Design review of a minibinder against an ASCH domain-containing protein

The binder covered a surface of the ASCH domain-containing protein formed by its N-terminal strand, a neighbouring hydrophobic patch and the surrounding loops. All structures and binding outcomes here were computed predictions, and none was measured experimentally.

Target sequence: MPVQQQVIEFHPRHRAAVLNGTKTLTVRWNEAITVGAAWLAFDPAGREMLDGVVLKIQRFPLNKLTAAAVRAPENTDMAEYVRQLRENYYPSMPTDALLDVVHFRIQGPQHR

Starting binder, 69 residues: EDAITLTLYIGDYSIEFKYLLEKKRLDVTIKNEKTGRTVFVPKPADSPEKLRRAVDFALAVAAFFMDQQ

Backbone model:
Amino acid sequence: MPVQQQVIEFHPRHRAAVLNGTKTLTVRWNEAITVGAAWLAFDPAGREMLDGVVLKIQRFPLNKLTAAAVRAPENTDMAEYVRQLRENYYPSMPTDALLDVVHFRIQGPQHR
Amino acid sequence: EDAITLTLYIGDYSIEFKYLLEKKRLDVTIKNEKTGRTVFVPKPADSPEKLRRAVDFALAVAAFFMDQQ
Repeated sequence: MPVQQQVIEFHPRHRAAVLNGTKTLTVRWNEAITVGAAWLAFDPAGREMLDGVVLKIQRFPLNKLTAAAVRAPENTDMAEYVRQLRENYYPSMPTDALLDVVHFRIQGPQHR
Repeated sequence: EDAITLTLYIGDYSIEFKYLLEKKRLDVTIKNEKTGRTVFVPKPADSPEKLRRAVDFALAVAAFFMDQQ
């Protein structure tokens, strides 16, 4: 049966944490991520894709994103968190953007 | 939504590059035309540098997908 495979790119520094299960959340904007199977990509040259699954996606307006929602320390400056996200990854992100808090995990080989 | 679309055909595969003008996002769909299997690679691309990076990444994904078939 045909299946659409999505791909989620990570910086290579996150590979170990994703593989060992300590990183299971990522915040994205304008990336069209959906619940379901996903290749997790850490190598920009495309030599490795790991099997993963998106379990849940929570959407927040920028001004409603909480430290708890992103598993950050409770005293995190969330305005600065959002400013860094815009500056480092999404410079055209509008003030009315909805952020995706993507819950995922690595998984083993698919049986079907 | 208004988009600029380019489609390449390589053997049994097609690679559709769809640039969404309002979202400033490159949506790449890589399809094995014999099996119907597809890979979808959406990347924000709001500058020439990010567009080049998005294209490069999508081509890397395409190479990986083709090599697995």

The binder's fourth strand paired with the target backbone at Gln5 and Val7, while its helix lay over target Val7, Trp39 and Met49. Every substitution was made in the binder, on the running best, initially this starting design.

The first mutant combined Tyr9→His, Arg37→Asp and Phe40→Leu. Tyr9 had no stable contact, Arg37 grazed target Val3, and Phe40 rested on target Gln4 while pairing with Gln5 and Val7. This variant was predicted to be a far weaker binder. The pose shifted, none of the new residues held a contact, and binder Val39 and Phe64 left target Trp39. Disturbed strand pairing was a plausible cause.

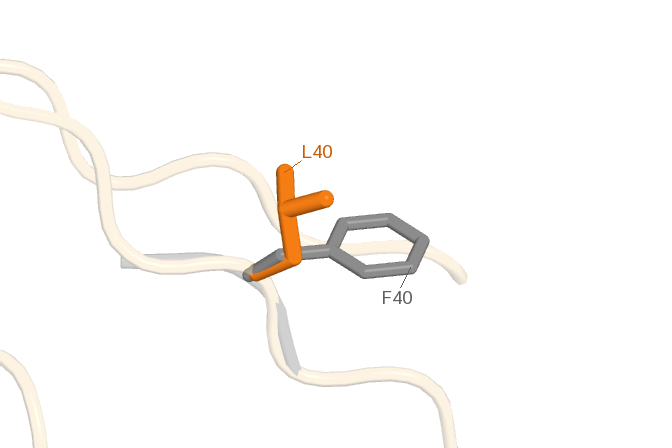
Phe40→Leu, with the old binder overlaid on the new pose and no target residue near enough to draw; close-ups show old side chains gray, new ones orange and target residues blue. The close-ups each come from a single predicted structure, whose polar contacts are dashed; the text goes by what most predictions agree on, which may be fewer bonds.

Next came Thr38→Gln, Lys50→Val and Phe64→Val. Thr38 touched target Gln4 and paired with Gln5, Lys50 met target Pro91 and hydrogen-bonded to the Tyr89 backbone, and Phe64 covered target Trp39 and Met49. Introducing these substitutions sharply lowered predicted affinity. Gln38 preserved the pairing, but Val50 lost contact and Val64 reached target Arg47 and Met49 without Trp39. Valine may have been too short at either position.

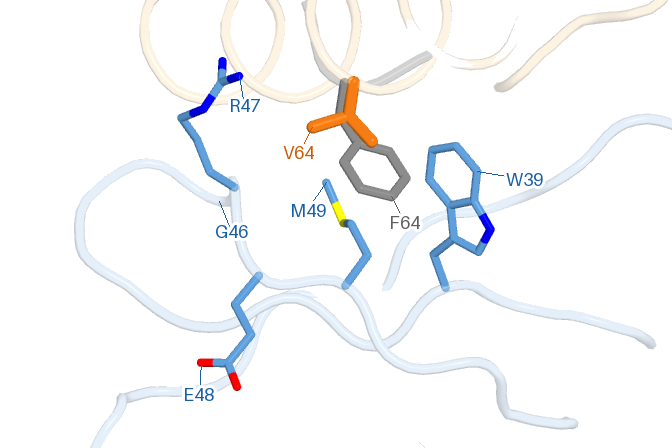
Phe64→Val beside target Trp39, Arg47 and Met49.

Lys23→Ser, Thr38→Ser and Phe40→Arg changed a loop residue whose backbone bonded to target Asn30, and the paired strand residues resting on target Gln4. When the binder carried them, its predicted affinity rose, and this mutant became the running best. Ser23 kept the backbone bond. Ser38 extended the pairing to target Val3 and hydrogen-bonded to Gln4, while Arg40 added hydrogen bonds to target Gln6, Thr34 and the Ala32 backbone. Polar side chains probably suited this polar edge, although the gain belonged to the substitutions jointly.

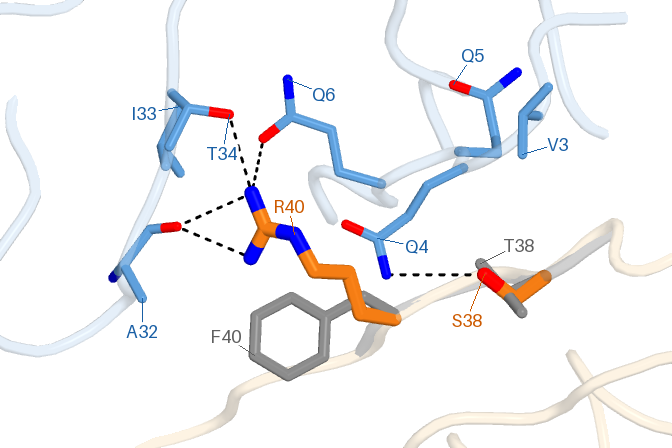
Phe40→Arg and Thr38→Ser beside target Val3 through Gln6, Ala32 and Thr34.

Lys43→His, Lys50→Met and Phe64→Thr replaced, respectively, the salt-bridge partner of target Glu9, the contact with target Tyr89 and Pro91, and the ring on target Trp39 and Met49. The variant was modelled as a much weaker binder than the running best. His43 only brushed target Asn30, and Met50 target Tyr89. Thr64 kept target Met49 and bonded to the Gly46 backbone, but left Trp39. Losing positive charge and aromatic surface could both have mattered.

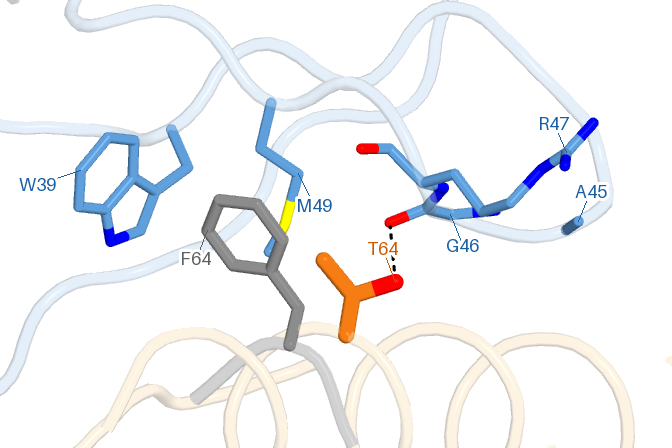
Phe64→Thr beside target Trp39, Gly46 and Met49.

Arg40→Leu, alone, replaced the side chain bonded to target Gln6, Thr34 and Ala32. Introducing it greatly reduced computed affinity. Leu40 still lay against target Gln4 and paired with Gln5, but the side-chain hydrogen bonds and the pairing with target Val7 disappeared. Arginine's long reach and hydrogen-bond donors, which leucine lacks, apparently helped secure the strand.

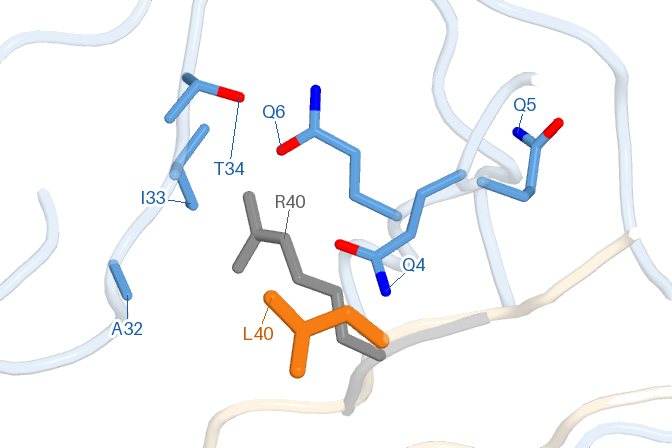
Arg40→Leu beside target Gln4, Gln6, Ala32 and Thr34.

Another mutant carried Asp46→Met, Phe57→Trp and Gln68→Phe. Asp46 hydrogen-bonded to target Ser92, Phe57 sat among target Val7, Glu9, Ala41 and Pro44, and Gln68 touched target Trp39. With these substitutions, expected affinity fell steeply. The binder could not be placed reliably, so contacts offered no explanation.

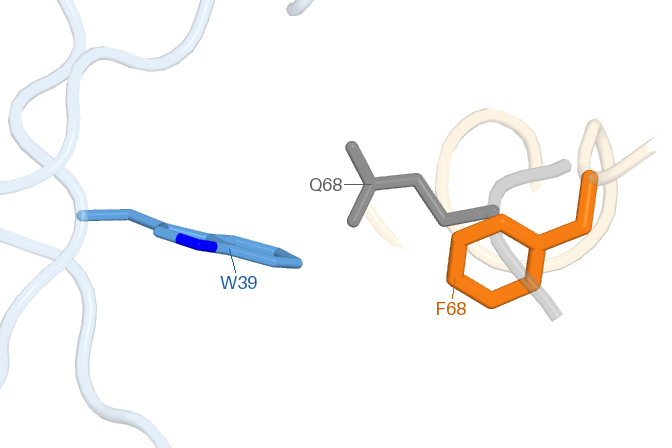
Gln68→Phe beside target Trp39, with the mutant overlaid on the earlier pose.

Asp46→Trp, Ala60→Val and Gln69→Asn altered residues that, respectively, bonded to target Ser92, rested on target Ala45 and grazed target Met1. This variant was predicted to bind far more weakly. In a shifted pose, Trp46 and Val60 had no lasting contact, while Asn69 bonded to target Thr26 and touched Tyr89. Added bulk at binder position 46 or 60 may have displaced the interface.

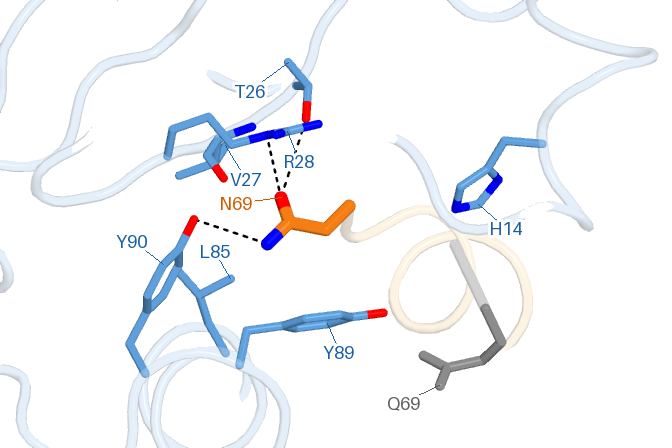
Gln69→Asn near target Thr26 and Tyr89, with the old binder overlaid on the new pose.

Arg37→Met, Val39→Thr and Arg40→Asp all lay in the pairing strand. Arg37 skimmed the target's N-terminus, Val39 contacted target Gln5, Gln6 and Trp39, and Arg40 bridged the target's strand and Ala32 loop. Introducing them lowered modelled affinity severely. No dependable pose emerged, though losing Arg40 was a likely contributor, given the result with leucine.

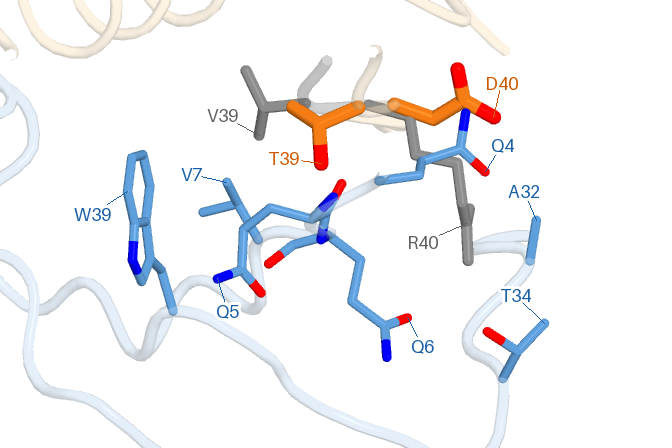
Arg40→Asp and Val39→Thr near target Gln5, Gln6 and Trp39, with the mutant overlaid on the earlier pose.

Ser23→Asp, Ala60→Thr and Gln69→Arg changed the residues at target Asn30, Ala45 and, loosely, Met1. Once the binder carried them, predicted affinity dropped far below the running best. It docked differently, with Asp23 unengaged, Thr60 on target Pro73, and Arg69 salt-bridged to target Glu31 but near the like-charged Arg28. Both mutants enlarging Ala60 moved the binder, suggesting limited room there, although neither isolated that change.

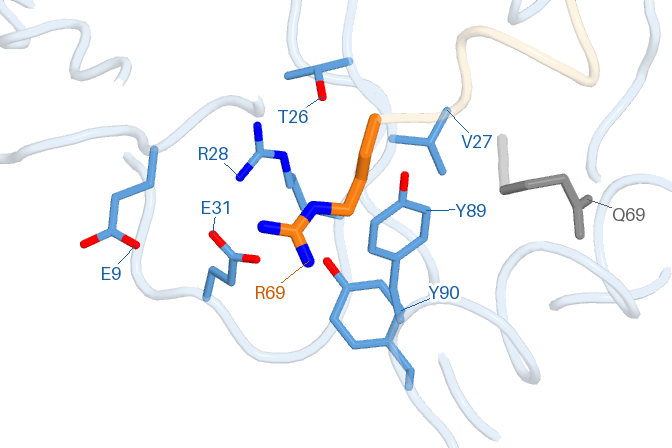
Gln69→Arg near target Arg28, Glu31, Tyr89 and Tyr90, with the old binder overlaid on the new pose.

Arg25→Met, Val39→Gln and Gln68→Leu followed. Arg25 hydrogen-bonded to target Asn30, while Val39 and Gln68 both touched target Trp39. The variant was computed to be a far weaker binder. Its placement was too uncertain to explain why, though a polar glutamine may have fitted the hydrophobic patch poorly.

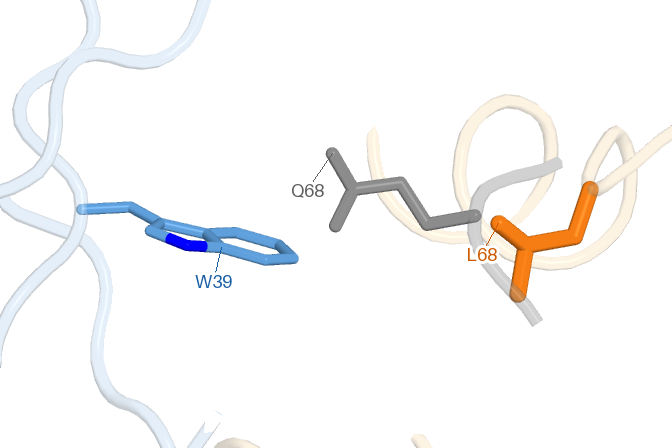
Gln68→Leu beside target Trp39, with the mutant overlaid on the earlier pose.

Arg37→Asp, now alone, reversed the charge of a residue that only skimmed target Met1, Pro2 and Val3. Introducing it left predicted affinity about the same, and it was not retained. Asp37 touched target Val3 and bonded to its backbone, perhaps offsetting the contacts that binder Ser38 and Arg40 lost with target Gln4. This made it an unlikely cause of the first mutant's decline, though the background differed.

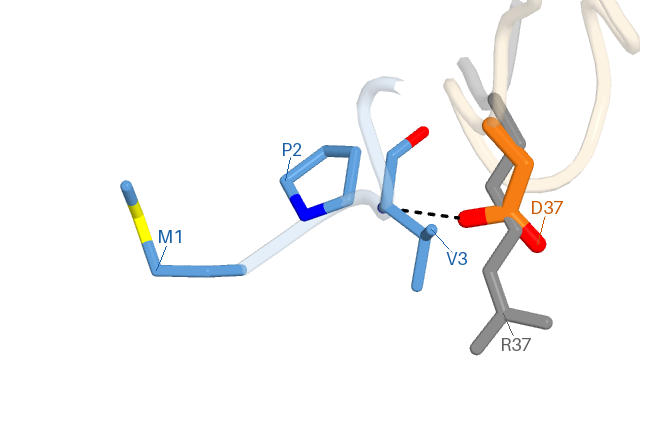
Arg37→Asp beside target Met1, Pro2 and Val3.

Arg37→Phe put a ring at the same lightly engaged position. With it, the binder's expected affinity fell. Phe37 scarcely reached target Val3, and binder Val39 and Phe64 lost their hold on target Trp39. The cost seemed to come from that disturbed packing, since aspartate had shown the positive charge to be dispensable.

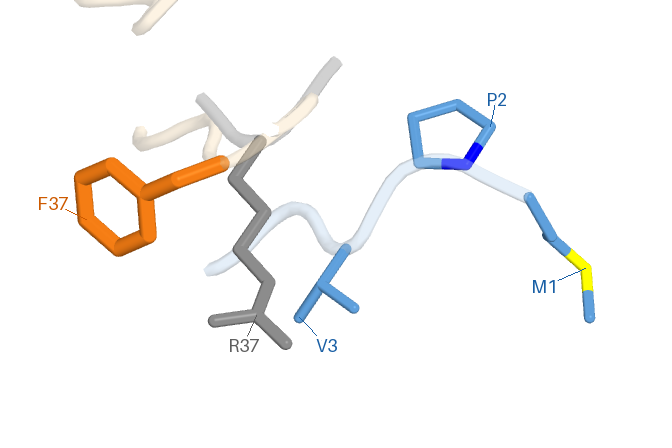
Arg37→Phe beside target Met1, Pro2 and Val3.

Arg25→Met, Val39→Leu and Val61→Leu replaced the arginine bonded to target Asn30, the valine on target Gln5, Gln6 and Trp39, and the valine on target Val7 and Met49. This variant was a much weaker binder in the prediction. Met25 lay along target Asn30 to Ala32 without the hydrogen bond, and both leucines stayed on the hydrophobic patch. However, binder Arg40 lost its bonds to target Gln6 and Thr34, so the larger side chains may have nudged the strand out of position.

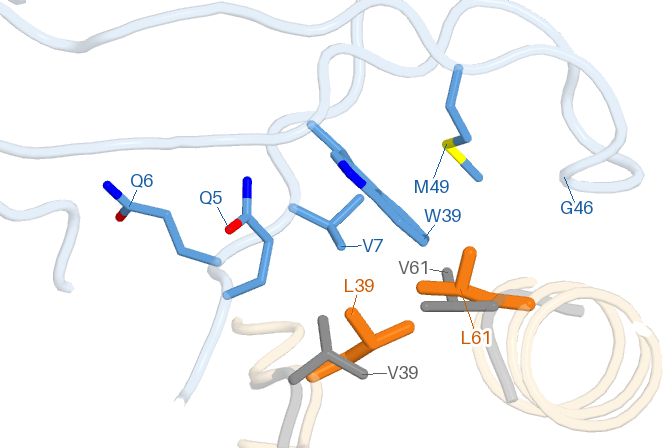
Val39→Leu and Val61→Leu beside target Gln5, Val7, Trp39 and Met49.

Pro42→Ser changed a strand residue resting on target Glu31 and Ala32. Introducing it raised predicted affinity, making this mutant the running best. Ser42 kept those contacts and hydrogen-bonded to the target Ala32 backbone, and binder Val41 settled onto target Val7. Serine can donate hydrogen bonds where proline cannot, which probably outweighed the loss of binder Arg25's bond to target Asn30 and of contacts with target Gln4.

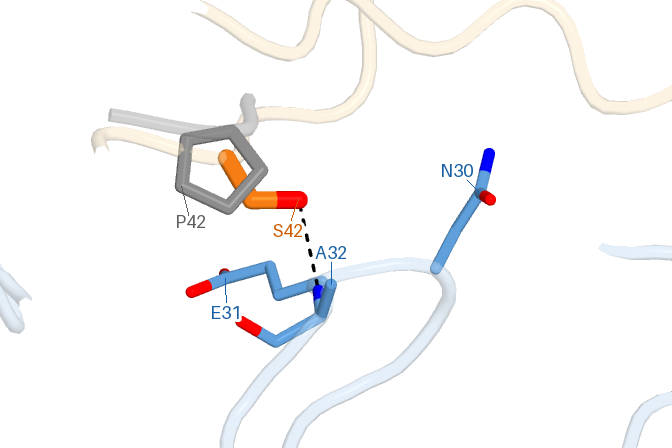
Pro42→Ser beside target Asn30, Glu31 and Ala32.

Ser23→Lys restored the original residue where the binder backbone bonded to target Asn30. When the binder carried it, modelled affinity held roughly steady, and serine stayed. The bond persisted, suggesting that the earlier joint gain had come mainly from positions 38 and 40.

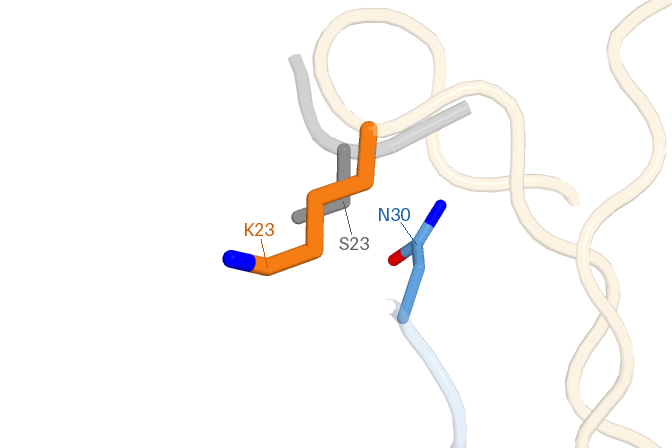
Ser23→Lys beside target Asn30.

Ser23→Thr added a methyl group at that same contact with target Asn30. The variant was predicted to be about as effective as the running best and was not adopted. The backbone bond again survived, which probably explained why serine, lysine and threonine behaved alike.

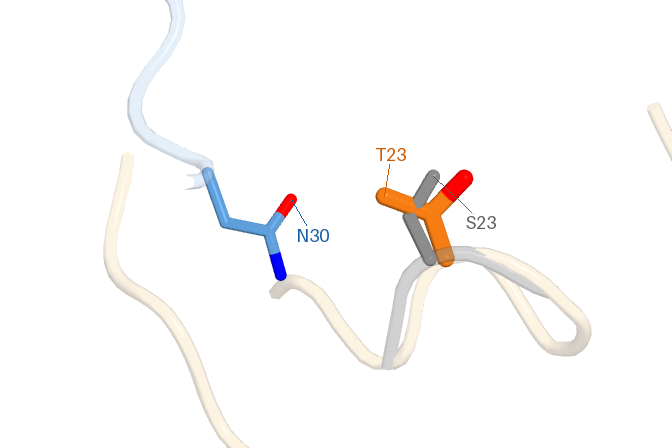
Ser23→Thr beside target Asn30.

The best design overall carried Lys23→Ser, Thr38→Ser, Phe40→Arg and Pro42→Ser. It was predicted to bind far better than the start, with a confidently modelled interface.

Final sequence: EDAITLTLYIGDYSIEFKYLLESKRLDVTIKNEKTGRSVRVSKPADSPEKLRRAVDFALAVAAFFMDQQ

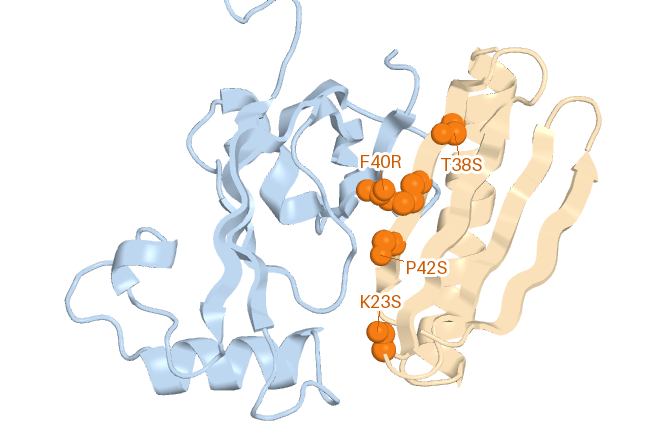
The final complex, with the target pale blue, the binder pale orange and side chains differing from the start as orange spheres.

The predictions favored a binder strand paired with target Val3, Gln5 and Val7, with hydrogen-bond donors reaching target Gln6 and the Ala32 backbone. Single substitutions supported binder Arg40 and Ser42, whereas Ser38 was supported only in combination. Alongside, binder Val39, Val41, Phe57, Val61, Phe64 and Phe65 covered target Val7, Trp39 and Met49, suggesting a preference for compact valines flanked by aromatic rings. Binder Lys43 at target Glu9 and binder Asp46 at target Ser92 seemed worth keeping, though neither was changed alone. Binder positions 23 and 37 tolerated some polar alternatives. The predictions disfavored leucine at 40 and phenylalanine at 37 and, on the weaker evidence of combined substitutions, replacing Val39 or Lys50, enlarging Ala60 or shrinking Phe64.